Engineer: The target is a MoaD/ThiS family protein from Thermofilum, possibly just one domain of it: MRLLEVTVKYISLFRDITARREEVVELPEGARLQDLVNLLSERYSGLKEYLERGDFVALVNGKVAELEEELLGNSEVVLMPPISGG

The starting antibody Fv has these heavy and light chains: VH: EVQLVESGGGLVQPGGSLRLSCAASGFKFVTRVKHWVRQAPGKGLEWVAATILLLNLTTYADSVKGRFTISADTSKNTAYLQMNSLRAEDTAVYYCARRGDDGPYAFAYWGQGTLVTVSS VL: DIQMTQSPSSLSASVGDRVTITCRASQSNSKFLAWYQQKPGKAPKLLIYSTSKLASGVPSRFSGSRSGTDFTLTISSLQPEDFATYYCQQSSDNTTFGQGTKVEIK

Modelled complex:
Amino acid sequence: MRLLEVTVKYISLFRDITARREEVVELPEGARLQDLVNLLSERYSGLKEYLERGDFVALVNGKVAELEEELLGNSEVVLMPPISGG
Amino acid sequence: EVQLVESGGGLVQPGGSLRLSCAASGFKFVTRVKHWVRQAPGKGLEWVAATILLLNLTTYADSVKGRFTISADTSKNTAYLQMNSLRAEDTAVYYCARRGDDGPYAFAYWGQGTLVTVSS
Amino acid sequence: DIQMTQSPSSLSASVGDRVTITCRASQSNSKFLAWYQQKPGKAPKLLIYSTSKLASGVPSRFSGSRSGTDFTLTISSLQPEDFATYYCQQSSDNTTFGQGTKVEIK
């Protein structure tokens, strides 16, 4: 099989929009964070405008990640809105 | 209210072809992986193929690679399994299945299955 | 590839008995194991996911556990509706199922 699964955790507003704290998402081997973001924006219409505008922070296994980051199986991806310090 | 309904099974001769359908409802069709799992009469379960349409991925078990292909009609929320060069060992009930939302690597949703019989 | 060896292949038990079914993984790195119940003529039904977590609507008499490479499904008090075949499933590198255990009730 050439599929992997990652756990996505939703924080703050994104938890409210998705109505869940976390979920497991199936992705092809070699998928990048961009692929996950695209998939979630289509799965959840309420996320789409935030994700397309770049109004989010992603942590992959506890580290801030860029859209080009390759995801490995069983990775943890945390998605949250950006927090303005003022 | 996730629902999966298979159809298109029947009797076919070795070397023949058959197309199965998996009609889906209750979820965002293009963002979810659709899986095909088969069960030969009196035997266990065998994963066959999967597709995620949004990312243009299809993947197949070695036993069917080159003979089976997946396609879909997104306007009908239906995936198809085109089975060519059928052999007696392809005789099985074919299920389409989907992973659950909460549990990793587990199939929470199954259709009722459709029987394919390949015999001379 | 990870192979799943399921035992026993069949068993007979009485209503009220405690039933134990084991799946052994060929490698120790699998931690996402599911159990399914299948009755004749029906699709499999998910019972347990992630080794020990009960799927929605599944009676609490079903439980799952792990010791090393051995995964166990337990039915604490067998009921007449538990007549079925049970399969384990793992998906670390690929999706593979155990060969099944048929539970017969007198």
């Amino acid at each position: 099989m050439r599929l992997l699964e990652v756990t996505v955790k939703y924080i703050s507003l994104f938890r409210d929009i998705t109505a869940r704290r976390e979920e497991v998402v199936e992705l092809p081997e070699g998928a990048r964070l961009q692929d996950l973001v695209n998939l979630l924006s289509e799965r959840y219409s309420g996320l789409k405008e935030y994700l397309e505008r770049g109004d989010f922070v992603a942590l992959v296994n506890g580290k801030v990640a860029e859209l080009e980051e390759e995801l490995l199986g069983n990775s943890e991806v945390v998605l949250m809105p950006p927090i303005s310090g003022g | 209210e996730v629902q999966l309904v298979e159809s298109g099974g029947g009797l076919v001769q070795p070397g023949g072809s058959l197309r199965l359908s998996c009609a889906a409802s209750g979820f965002k069709f293009v963002t979810r992986v659709k899986h095909w799992v088969r069960q030969a009469p009196g035997k266990g379960l065998e994963w066959v193929a999967a597709t995620i349409l949004l990312l243009n991925l299809t993947t197949y078990a070695d036993s069917v690679k080159g003979r089976f292909t997946i396609s879909a009609d997104t306007s009908k929320n239906t995936a198809y399994l085109q089975m060519n060069s059928l052999r007696a060992e392809d005789t099985a009930v074919y299920y389409c299945a989907r992973r659950g939302d909460d549990g990793p690597y587990a199939f929470a949703y199954w259709g009722q299955g459709t029987l394919v019989t390949v015999s001379s | 590839d990870i192979q799943m060896t399921q035992s026993p292949s069949s068993l007979s038990a009485s209503v009220g008995d405690r039933v134990t079914i084991t799946c052994r993984a060929s490698q120790s790195n699998s931690k996402f194991l599911a159990w399914y119940q299948q009755k004749p003529g029906k699709a499999p039904k998910l019972l347990i996911y992630s080794t020990s977590k009960l799927a929605s609507g599944v009676p609490s008499r079903f439980s799952g556990s792990r010791s090393g490479t051995d995964f166990t499904l337990t039915i604490s008090s067998l009921q007449p509706e538990d007549f079925a075949t049970y399969y384990c499933q793992q998906s670390s590198d690929n999706t593979t199922f155990g060969q099944g255990t048929k539970v017969e009730i007198k």

Where does it sit?

Analyst: Its heavy loops cover target strand residues Leu3, Glu5, Val24, Glu26 and Pro28, helix residues Leu39, Glu42 and Arg43, and loop residues Arg20 and Asn74. Numbering runs sequentially along each chain. Every structure and binding outcome here is a prediction, with no measurement behind it.

Engineer: The starting design is our reference. What about asparagine in place of heavy Tyr105, in CDR-H3?

Analyst: The tyrosine lies against target Glu5 and hydrogen-bonds to Glu5 and Asn74. Predicted binding is much weaker, and no reliable pose emerges. Asparagine may be too short to span that surface.

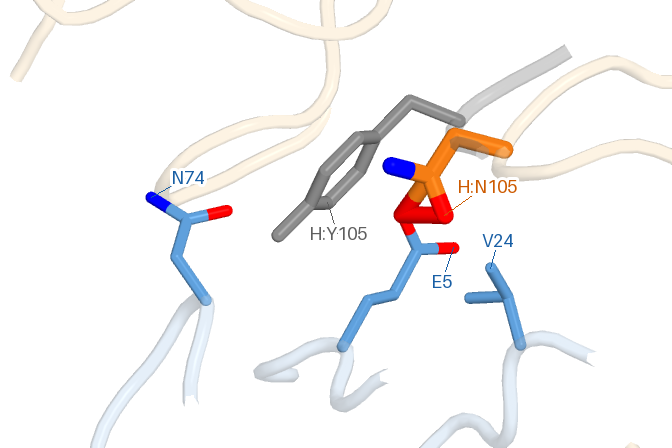
Heavy Tyr105 (gray, old) becomes asparagine (orange, new) beside target Glu5, Val24 and Asn74 (blue). The close-ups each come from a single predicted structure, whose polar contacts are dashed; the text goes by what most predictions agree on, which may be fewer bonds.

Engineer: And leucine in place of heavy Val33, in CDR-H1?

Analyst: Valine rests against target Glu26. The modelled interaction gets much weaker, with the antibody's placement uncertain. There may be no room for a longer side chain.

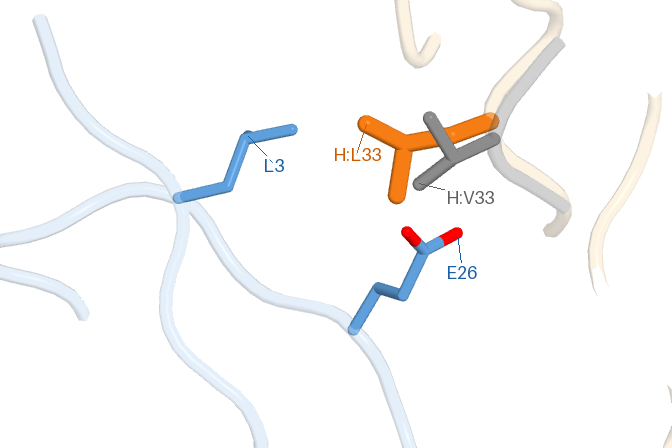
Leucine replaces heavy Val33 near target Leu3 and Glu26.

Engineer: Glutamate in place of heavy Asp102, in CDR-H3?

Analyst: Aspartate only grazes target Val24. Predicted binding is essentially unchanged. Glutamate keeps the charge and the marginal contact, so its extra length apparently adds little.

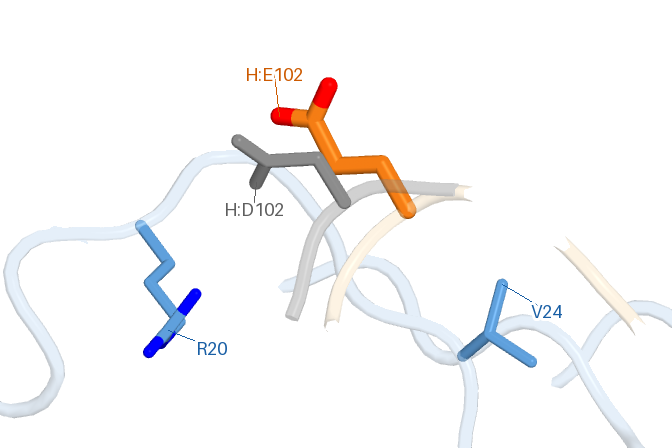
Glutamate replaces heavy Asp102 near target Arg20 and Val24.

Engineer: Arginine in place of heavy Val30, in CDR-H1?

Analyst: Valine has no lasting contact with the target. The modelled interaction gets stronger. Arginine lies along target Glu42 and forms a salt bridge, probably because it has both the reach and the opposite charge. This candidate becomes the reference.

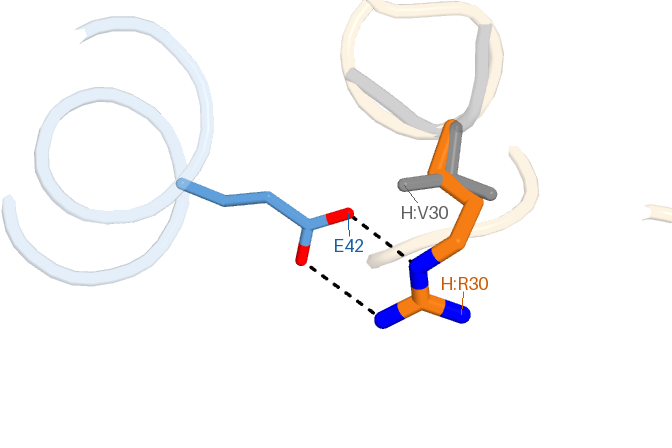
Arginine replaces heavy Val30 beside target Glu42.

Engineer: Lysine in place of heavy Arg99, in CDR-H3?

Analyst: Arginine forms salt bridges with target Glu5 and Glu26. Predicted binding stays about level. Lysine keeps those bridges, suggesting that either positive side chain suits this acidic patch. The reference retains arginine.

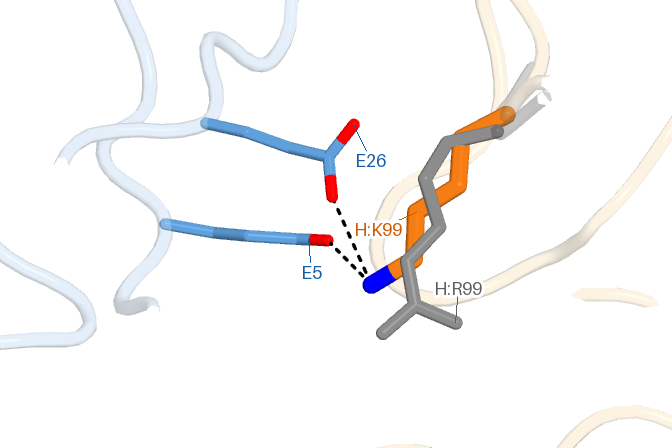
Lysine replaces heavy Arg99 near target Glu5 and Glu26.

Engineer: Leucine in place of heavy Lys28, in CDR-H1?

Analyst: Lysine leans on target Arg43. With this change, predicted binding is weaker. Leucine still meets Arg43, and heavy Tyr105 gains contact with target Leu4, but heavy Thr31 loses a hydrogen bond to Arg43. A small shift in the loop may be responsible.

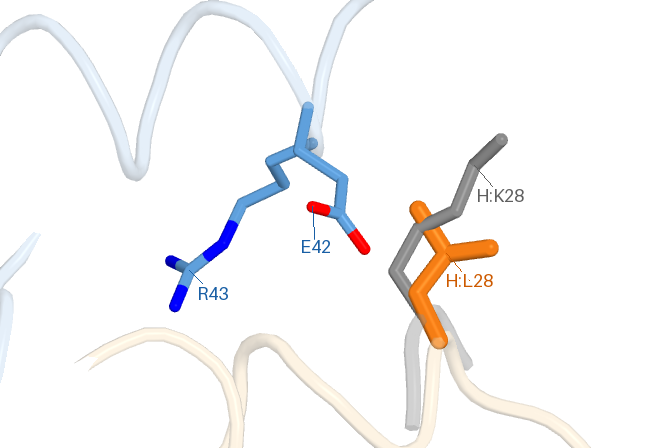
Leucine replaces heavy Lys28 near target Glu42 and Arg43.

Engineer: What about glutamate in place of heavy Arg30, tyrosine in place of heavy Leu55 and isoleucine in place of light Asn94, together?

Analyst: Arg30 pairs with target Glu42, Leu55 in CDR-H2 touches target Pro28 and Asp35, and Asn94 has no stable contact. The modelled interaction gets much weaker. Glu30 loses the salt bridge, Tyr55 adds target Leu39 and a hydrogen bond to Asp35's backbone, and Ile94 brushes target Arg2. Charge reversal beside Glu42 is a plausible cause, but the changes cannot be separated.

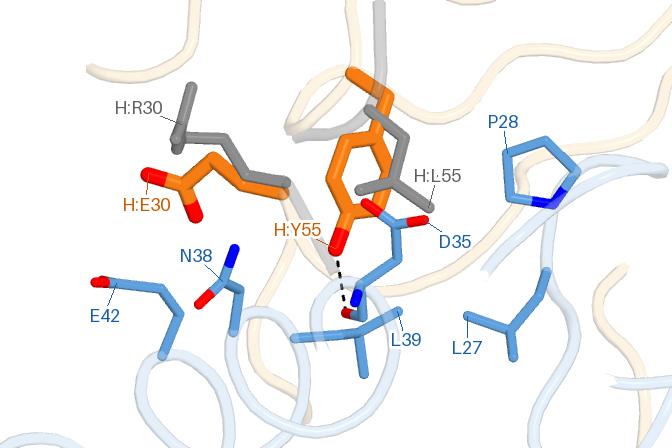
Heavy Tyr55 and Glu30 replace leucine and arginine near target Leu27, Pro28, Asp35, Asn38, Leu39 and Glu42.

Engineer: Aspartate in place of heavy Thr31, in CDR-H1?

Analyst: Threonine nestles against target Leu39, Glu42 and Arg43, hydrogen-bonding to Arg43 through both backbone and side chain. Predicted binding is much weaker, leaving no dependable pose. Although Arg43 is positive, a carboxylate probably fits poorly against greasy Leu39 and acidic Glu42.

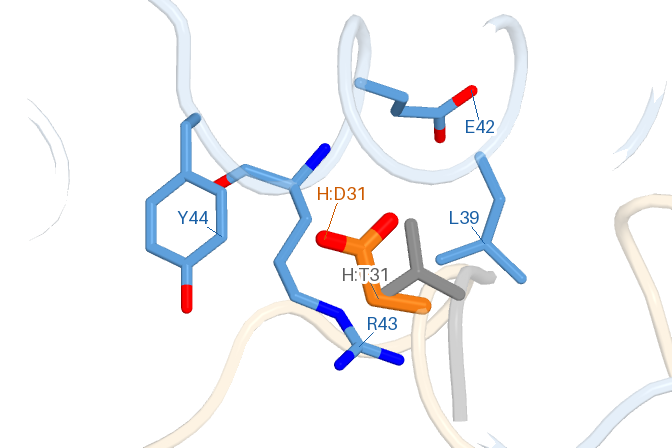
Aspartate in place of heavy Thr31 is overlaid on the reference pose near target Leu39, Glu42, Arg43 and Tyr44.

Engineer: Phenylalanine in place of heavy Leu55?

Analyst: Leucine touches target Pro28 and Asp35. Here the modelled interaction gets much stronger. The ring keeps both and adds target Leu27 and Leu39, likely filling a hydrophobic hollow between strand and helix. Heavy Val33 also reaches target Leu3, while heavy Leu54 leaves Glu42. The earlier tyrosine reached Leu39 too, but its companion changes prevent a fair comparison. This is the new reference.

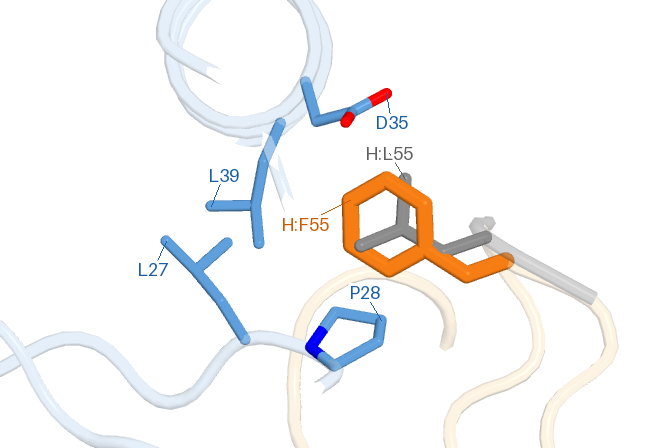
Phenylalanine replaces heavy Leu55 among target Leu27, Pro28, Asp35 and Leu39.

Engineer: Tyrosine in place of heavy Arg32, with alanine in place of both heavy Val33 and heavy Leu57?

Analyst: Arg32 pairs with target Glu23 but sits against the like-charged Arg43. Val33 touches target Leu3 and Glu26, and Leu57 touches Leu3 and Pro28. Predicted binding is stronger. Tyr32 gives up the salt bridge and keeps Arg43, Ala33 keeps Glu26, and Ala57 meets Met1 and Pro28. Heavy Ile52 now settles against target Leu3, Glu26 and Leu27. Less repulsion and less crowding could both help, though no single change can be credited. All three enter the reference.

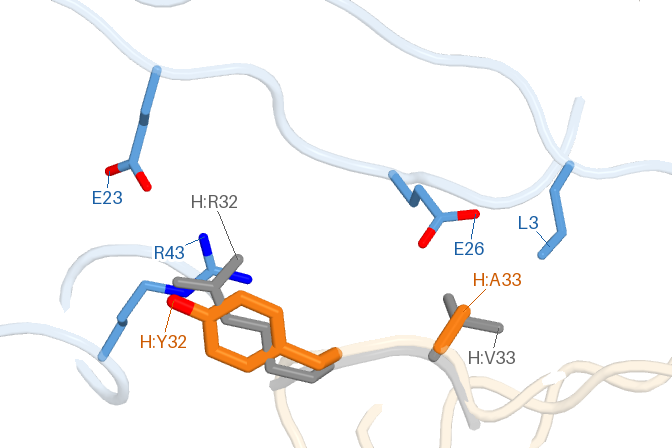
Tyrosine and alanine replace heavy Arg32 and Val33 near target Leu3, Glu23, Glu26 and Arg43.

Engineer: Alanine in place of light Ser92, in CDR-L3?

Analyst: Serine makes no sustained target contact. The modelled interaction holds steady. Alanine makes none either, which probably explains the indifference.

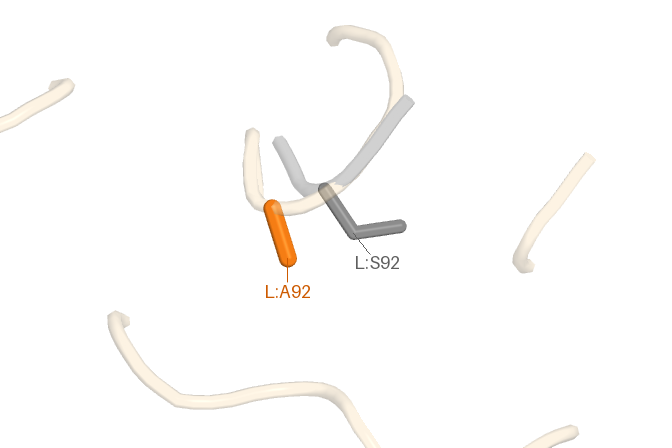
Alanine replaces light Ser92, with no target residue close enough to show.

Engineer: Tryptophan in place of heavy Leu54, in CDR-H2?

Analyst: Leucine rests on target Leu39. For this candidate, predicted binding is weaker. Tryptophan adds target Asn38 and Glu42, but heavy Arg30 no longer lies against Glu42, although their salt bridge survives. The bulky ring may compete with Arg30 for space.

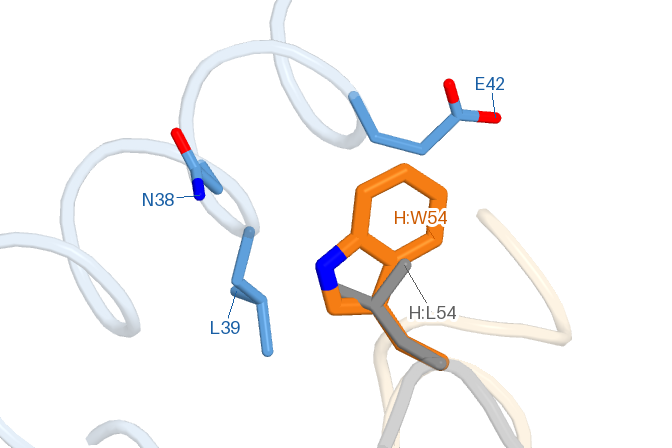
Tryptophan replaces heavy Leu54 beside target Asn38, Leu39 and Glu42.

Engineer: Arginine in place of heavy Tyr105?

Analyst: Tyrosine contacts and hydrogen-bonds to target Glu5 and Asn74. Predicted binding is about the same. Arginine keeps hydrogen bonds to both and adds a salt bridge to Glu5. However, heavy Asp101 loses its backbone bond to target Val24, and light Asp93 its salt bridge to target Arg2. Gains and losses may cancel, and unlike asparagine, arginine seems long enough. Tyrosine stays.

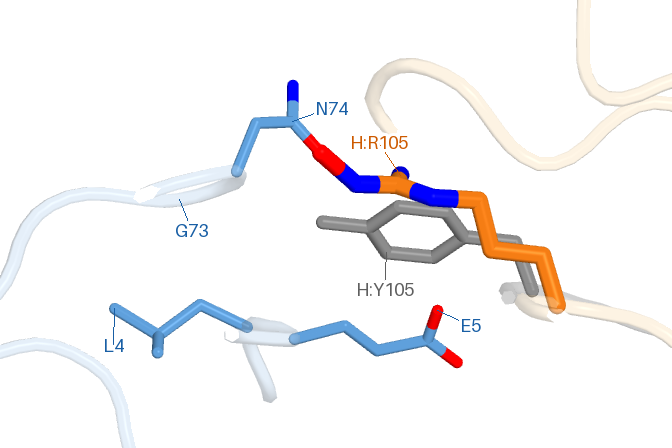
Arginine replaces heavy Tyr105 near target Leu4, Glu5, Gly73 and Asn74.

Engineer: Tyrosine in place of both heavy Thr58 and heavy Pro104, with glycine in place of light Asp93?

Analyst: Thr58 skims target Met1, Pro104 rests on target Val24, and Asp93 pairs with target Arg2. The modelled interaction hardly moves. Tyr104 spreads over target Glu5, Val6, Val24 and Asn74 and hydrogen-bonds to Thr7, Tyr58 remains marginal, and Gly93 loses the salt bridge. That loss might offset the added surface. The reference stands.

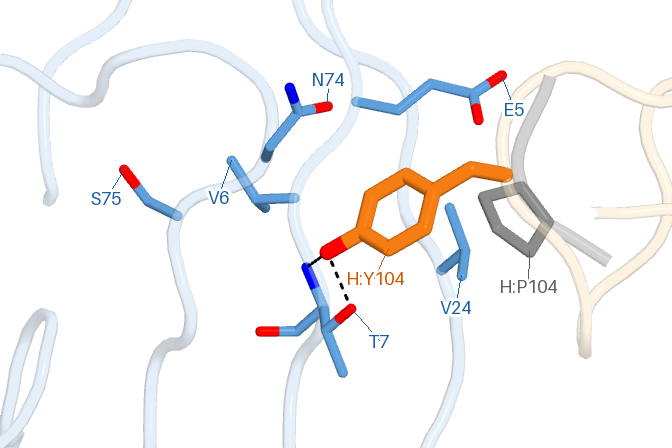
Tyrosine replaces heavy Pro104 near target Glu5, Val6, Thr7, Val24, Asn74 and Ser75.

Engineer: Leucine in place of heavy Ile52, lysine in place of heavy Arg99 and methionine in place of heavy Gly103?

Analyst: Ile52 touches target Leu3, Glu26 and Leu27, Arg99 bridges target Glu5 and Glu26, and Gly103 has no regular partner. Predicted binding is stronger. Leu52 keeps only the target leucines, Lys99 keeps the bridges, and Met103 just reaches target Val24. Heavy Ala33 and Ala57 lose Glu26 and Pro28 respectively, while heavy Asp101 is no longer near the like-charged target Glu23. Lysine alone made little difference earlier, hinting at the other changes, but the contacts offer no clear explanation. This candidate becomes the reference.

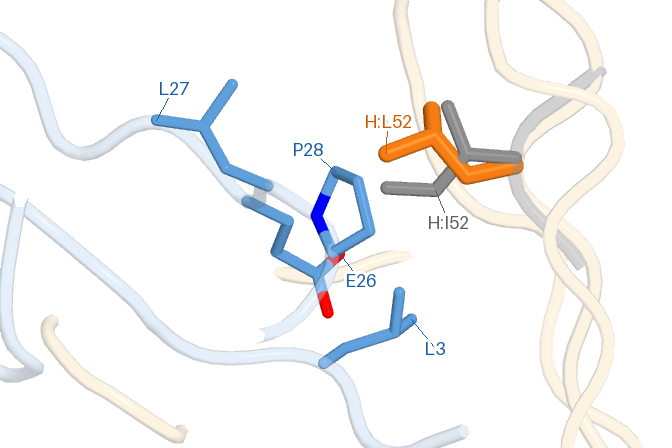
Leucine replaces heavy Ile52 near target Leu3, Glu26, Leu27 and Pro28.

Engineer: Which design comes out best overall?

Analyst: That last one, carrying heavy Arg30, Tyr32, Ala33, Leu52, Phe55, Ala57, Lys99 and Met103. Its predicted binding is much stronger than the starting design's, and its interface is modelled with confidence: VH: EVQLVESGGGLVQPGGSLRLSCAASGFKFRTYAKHWVRQAPGKGLEWVAATLLLFNATTYADSVKGRFTISADTSKNTAYLQMNSLRAEDTAVYYCARKGDDMPYAFAYWGQGTLVTVSS VL: DIQMTQSPSSLSASVGDRVTITCRASQSNSKFLAWYQQKPGKAPKLLIYSTSKLASGVPSRFSGSRSGTDFTLTISSLQPEDFATYYCQQSSDNTTFGQGTKVEIK

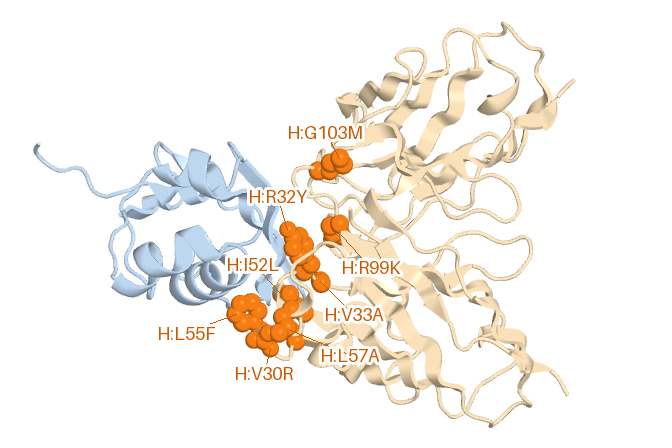
The final complex shows the target in pale blue, the antibody in pale orange and changed side chains as orange spheres.

Engineer: So what does this target want from a binder?

Analyst: The predictions favor phenylalanine at heavy 55 against target Leu27, Pro28 and Leu39, with an aliphatic residue at heavy 52 against Leu3. They favor positive charge facing the target's glutamates: arginine at heavy 30 for Glu42, and lysine or arginine at heavy 99 for Glu5 and Glu26. Around target Arg43, heavy Thr31 and Lys28 are worth keeping, with Tyr32 supported only as part of a combination. Heavy 105 appears to need a long side chain that can hydrogen-bond, such as tyrosine or arginine.

They disfavor extra bulk at heavy 33 and 54, leucine at heavy 28, asparagine at heavy 105, and acidic residues at heavy 31 and probably heavy 30. Additional contacts are not expected to strengthen binding reliably when they cost existing ones nearby.